Student: How does a binder grip a site where histidines line helices and the surrounding loops mix prolines and aromatic rings with both kinds of charge? That is the problem posed by a DinB-like domain-containing protein from Leptonema illini.

The target: MTEYDPFPAGRYTKPDILTVQTVKTAAQRLAEFPAILRDVTQPLSDEQWKTKTLPGVWTVQQIVHHLADSHMNGMIRTKMALTEENPTIKPYDEGRWALLPDIDLPVSVSLELLDGIHRKWSHLFLHLDETQLNRTYYHPGDRATVSVAEQLFMYVHHGDHHLGFIKQLINAKSW

The starting minibinder, 67 residues long: MKKMPAEELLEFLRSYSEDFRSETALEEFIEFVKKKIGSPNFDNLTLEEQLKYFQQFKEKRREEYLQ

Tutor: It needs to match nonpolar patches while giving polar groups suitable partners. Every structure and binding outcome here is computed, not measured. Each mutant is compared with the parent, the best design so far, and mutations always refer to the binder.

Student: How would you characterise the effect of E11K/A25L?

Tutor: Very unfavourable: predicted binding suffers badly, and no reliable pose emerges. In the parent, E11 in the first helix rests on target F7 and forms a salt bridge with target R11, while A25 only grazes target G141 and D142. Lysine may repel that arginine, though the bulkier leucine could also contribute.

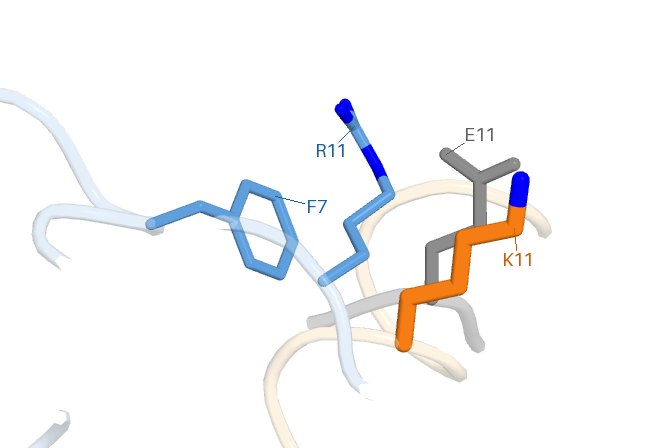
E11K beside target F7 and R11, with the old side chain gray, the new one orange and target residues blue. In every panel, a dashed line is a polar contact in that particular model; some don't hold up in repeat predictions, and the text doesn't count them.

Student: Does E11Q/R21S outperform the parent?

Tutor: No, it is predicted to underperform, and its placement is uncertain. Glutamine removes the charge facing target R11. Binder R21, in the loop after the first helix, packs against target M154 and hydrogen-bonds through its backbone to target D142. Serine may be too short for that packing.

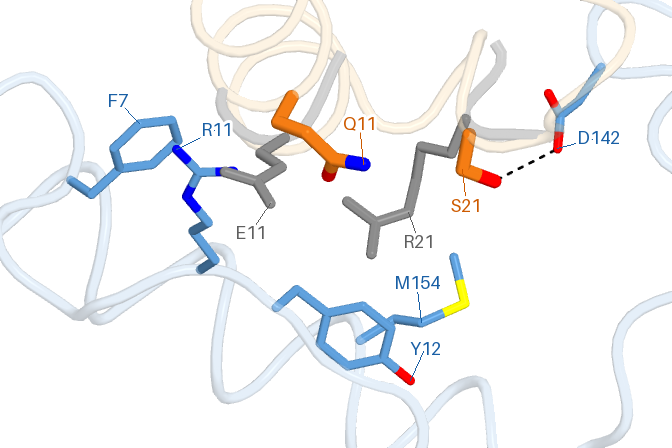
E11Q/R21S with target F7, R11, Y12, D142 and M154.

Student: How does E11L/S22K compare?

Tutor: It probably underperforms by a wide margin, with no dependable pose. Leucine cannot form the salt bridge, and lysine replaces a serine that hydrogen-bonds to target D142 through both backbone and hydroxyl. A positive charge near aspartate sounds attractive, but this spot may need serine's compact geometry.

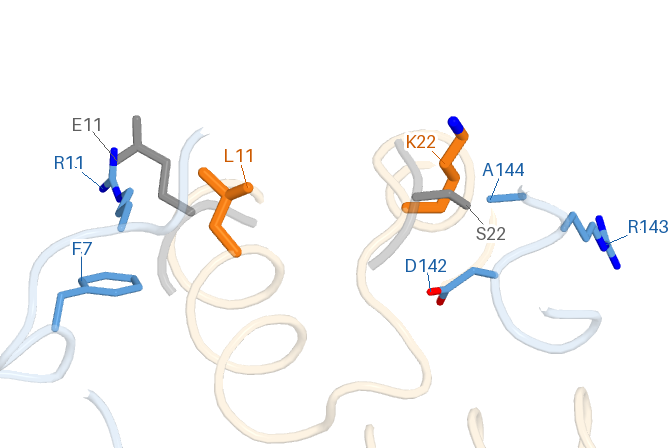
E11L/S22K with target F7, R11, D142, R143 and A144.

Student: Would you expect R21V/S22G/K58R to destabilise the complex?

Tutor: Yes, it is likely much less stable, and the model cannot settle on a pose. Valine shortens the side chain against target M154, while glycine removes the hydroxyl and may loosen the loop. K58, in the fourth helix, pairs with target E94. Arginine keeps that charge, so I suspect the loop changes more.

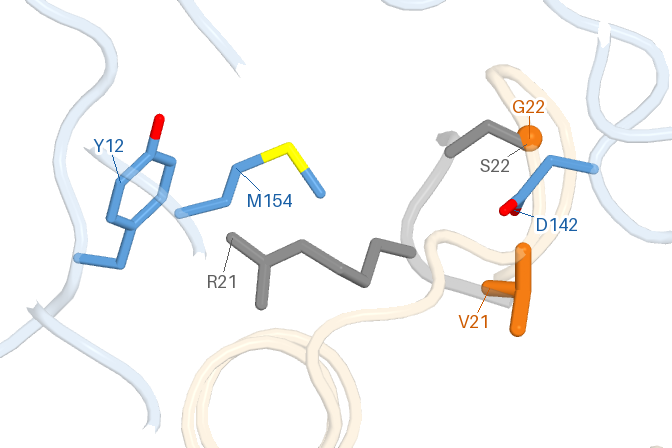
R21V/S22G laid onto the parent's pose, with target Y12, D142 and M154.

Student: Does F12Q/E64R improve or worsen binding?

Tutor: It worsens predicted binding greatly, leaving no trustworthy pose. Binder F12 nestles among target P6, F7, H161 and F165, a largely nonpolar patch that should suit glutamine poorly. E64R also turns a salt bridge with target R143 into a possible repulsion. Either could be responsible.

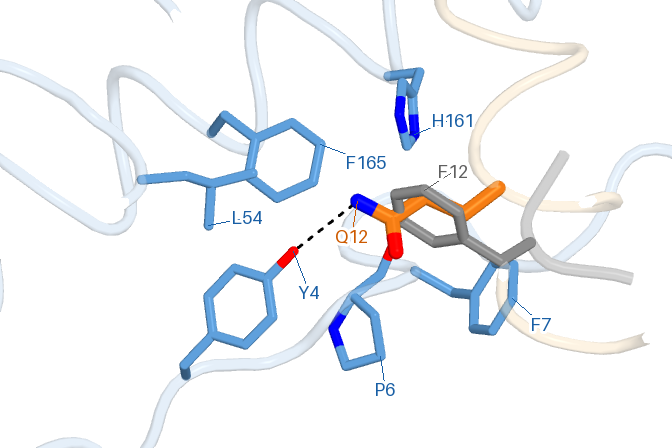
F12Q with target Y4, P6, F7, L54, H161 and F165.

Student: Judge F20Q/R61Y/Y65I: does binding drop?

Tutor: Yes, it drops steeply in the prediction, and the binder has no clear placement. In the parent, F20 lies against target G141, R61 hydrogen-bonds to that glycine's backbone, and Y65 covers target P91, P140 and G141. Rings can lie flat on glycine and proline, so losing both may strip the cover from this target loop.

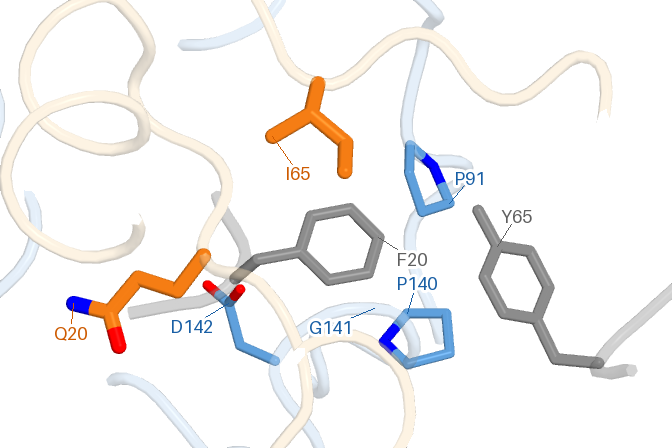
F20Q/Y65I with target P91, P140, G141 and D142.

Student: What is the effect of R21Q/S22H?

Tutor: Unfavourable: modelled binding suffers. Q21 keeps arginine's contacts with target D142 and M154. H22 retains a backbone bond to D142 and touches target A144, but serine's other bonds vanish. Binder S15 also loses its bond to target Y12, and F20 leaves G141, suggesting a wider disturbance.

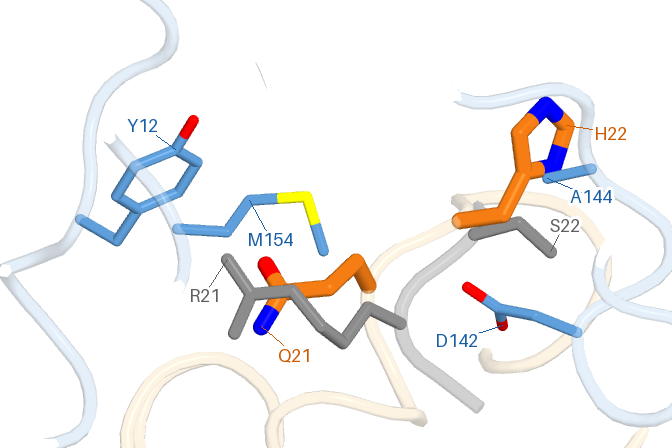
R21Q/S22H with target Y12, D142, A144 and M154.

Student: Does E18D/F20I/R62L bind better than the parent?

Tutor: No, they are predicted to perform alike. In the binder's loop, D18 keeps glutamate's hydrogen bonds to target S70 and Y92, but only packs against H158 instead of bonding to it, and sits near the like charge of E94. I20 still covers target G141, without the backbone bond to D142. Position 62 remains peripheral. New contacts from binder D19 to target Y92 and H139 may offset the losses.

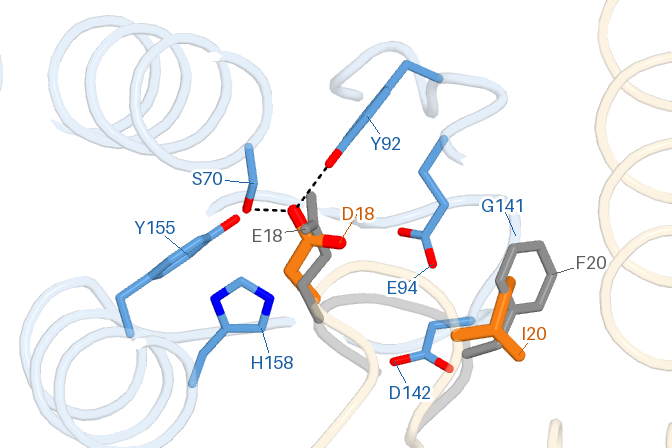
E18D/F20I with target S70, Y92, E94, G141, D142, Y155 and H158.

Student: How would you evaluate E11W/F20Y/A25F?

Tutor: It probably matches the parent. W11 packs on target F7 and R11 without a salt bridge, so that bridge is not indispensable. Y20 spreads over target H139, G141 and D142, though its backbone bond goes, and F25 reaches D142. Added aromatic packing may compensate for lost polar contacts.

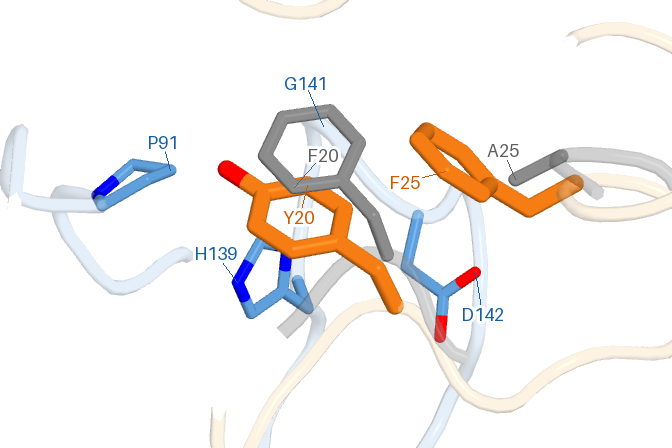
F20Y/A25F with target P91, H139, G141 and D142.

Student: Would M1A/R21H/L47D destabilise the complex?

Tutor: Yes, that is likely, and no convincing pose is found. Binder M1 and L47 both touch target P55, and L47 also meets Y4. Alanine offers less surface and aspartate puts a charge against these rings, while histidine may fit target M154 less well than arginine. Their effects cannot be separated.

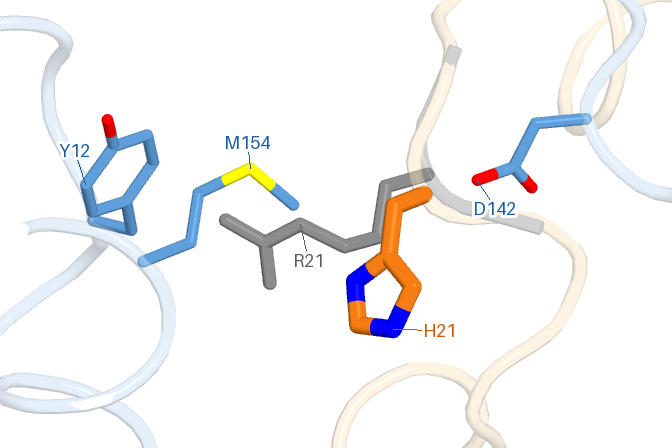
R21H with target Y12, D142 and M154.

Student: Is F12W/R14M a help or a hindrance?

Tutor: A hindrance to predicted binding. W12 keeps target P6 and F165, but trades F7 and H161 for P55 and V57. Binder S15 loses its bond to target Y12, and E18 its bond to H158. R14 only brushed the target and M14 makes no lasting contact, so the larger ring may be shifting the helix.

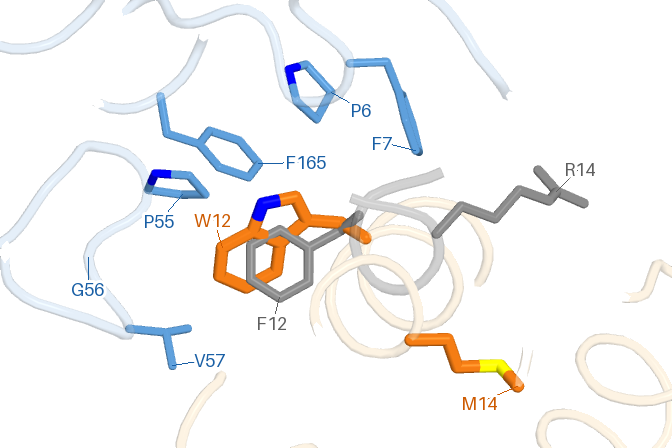
F12W/R14M, the old binder laid onto the new pose, with target P6, F7, P55, G56, V57 and F165.

Student: Does binding fall with E11V/F20M/E64R?

Tutor: Yes, the computed fall is large, and the pose is unresolved. Valine offers target R11 neither an acid nor a broad ring, and flexible methionine replaces the ring on G141. E64R again puts a positive charge by target R143. Both mutants carrying it fare very poorly, though neither isolates it.

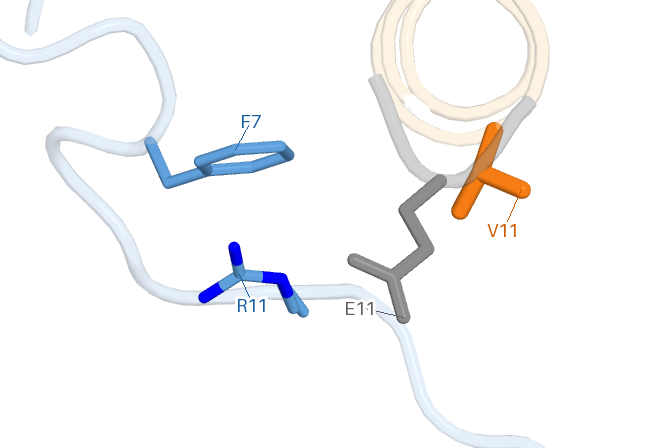
E11V laid onto the parent's pose, with target F7 and R11.

Student: How would you characterise K2S/R14M/F20K?

Tutor: Strongly unfavourable for predicted binding, with no credible pose. Binder K2 and R14 contribute little direct contact, which casts suspicion on lysine replacing F20 against target G141. With isoleucine and tyrosine tolerated in other mutants, position 20 seems to prefer a fairly rigid, largely nonpolar side chain.

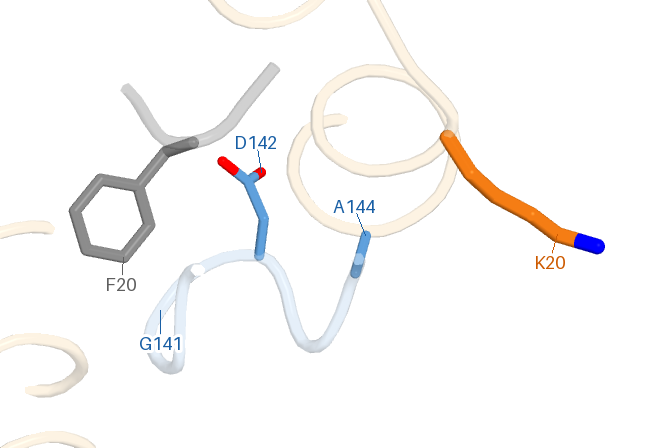
F20K laid onto the parent's pose, with target G141, D142 and A144.

Student: Does K2Y/E11D outperform the parent?

Tutor: Yes, it is predicted to, and it becomes the new parent. Near the binder's N-terminus, Y2 packs on target P6, where lysine had no stable contact. D11 preserves both the packing on target F7 and the salt bridge with R11. The new ring-on-proline contact is a plausible source of the gain, though the shorter acid may help too.

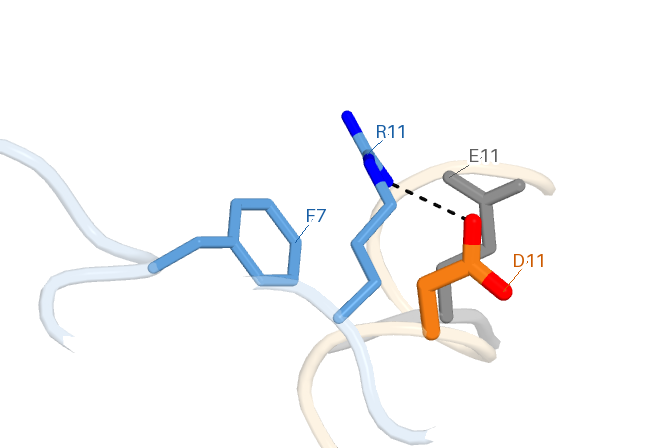
E11D with target F7 and R11.

Student: How does E8D/Y16H/T24E compare with this parent?

Tutor: It probably outperforms it, so these mutations carry forward. D8 keeps glutamate's contacts with target F7 and R11. H16, in the first helix, gives up tyrosine's packing on target H162 but keeps the backbone bond there and adds a hydrogen bond to H161. E24, in the second helix, forms a salt bridge with target R143, where threonine had no steady partner. Either new polar contact could explain the improvement.

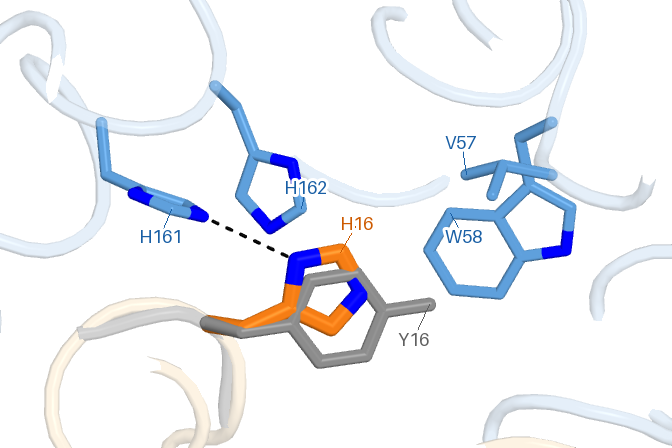
Y16H with target V57, W58, H161 and H162.

Student: Would you expect H16Q/R62Y to destabilise the complex?

Tutor: Yes, it is likely destabilised, so the parent stays. Q16 still bonds to target H161 but loses the backbone bond to H162. In this parent, R62 forms salt bridges with target D93 and E94 and bonds to the Y92 backbone. Tyrosine exchanges these for contacts with K90 and P91, and binder E24 loses its bridge to target R143. The lost charge pairs may well matter.

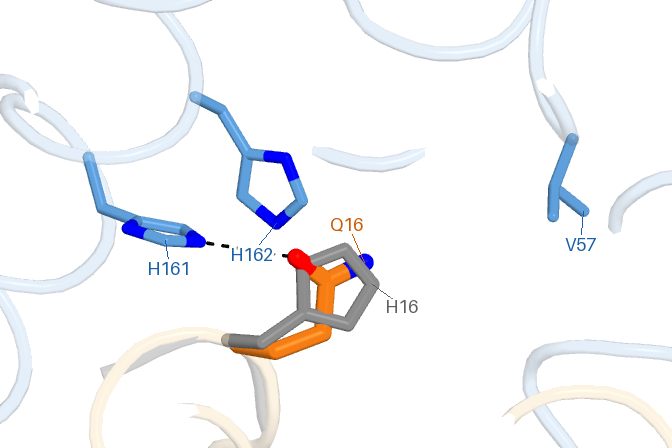
H16Q with target V57, H161 and H162.

Student: Does L10K/E18D/D19E improve or worsen binding?

Tutor: It improves predicted binding, and the mutant becomes the parent. Position 10 stays clear of the target. D18 keeps the bonds to target S70 and Y92 and adds packing on H158, despite approaching E94. E19 preserves the salt bridge with target R77 and the bond to H139, while its longer chain packs on P91 and Y92. E18D also appeared in a neutral mutant, so the gain may come from E19 or the pairing.

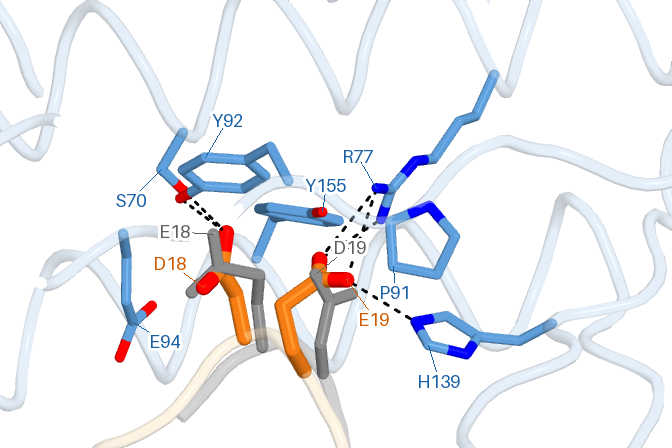
E18D/D19E with target S70, R77, P91, Y92, E94, H139 and Y155.

Student: Which design is best overall?

Tutor: That one, which combines K2Y/E8D/L10K/E11D/Y16H/E18D/D19E/T24E. It is predicted to bind far better than the start, with a confidently modelled interface.

Its sequence: MYKMPAEDLKDFLRSHSDEFRSEEALEEFIEFVKKKIGSPNFDNLTLEEQLKYFQQFKEKRREEYLQ

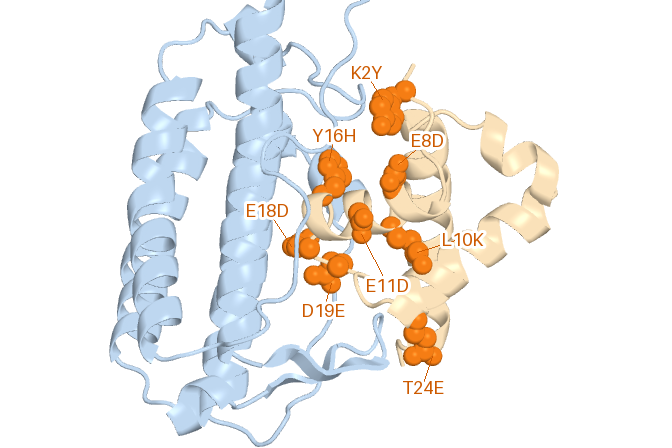
The whole final complex, target pale blue and binder pale orange, with side chains that differ from the start as orange spheres.

Student: So what does this target want from a binder?

Tutor: The predictions favor rings on its nonpolar surfaces: binder Y2 on target P6, F12 among P6, F7, H161 and F165, F20 on G141, and Y65 over P91 and P140. They favor acids facing its arginines, with binder D8 and D11 at R11, E19 at R77, and E24, E28 and E64 at R143. Binder H16 suits the target's histidines, D18 bonds to S70 and Y92, and R21 and S22 hold the loop against D142.

They disfavor replacing R21 or S22, putting glutamine or tryptophan at 12, flexible side chains at 20, or a charge at 47, and turning the acids at 11 or 64 into bases. Because these mutations all came in combinations, each single preference remains an inference.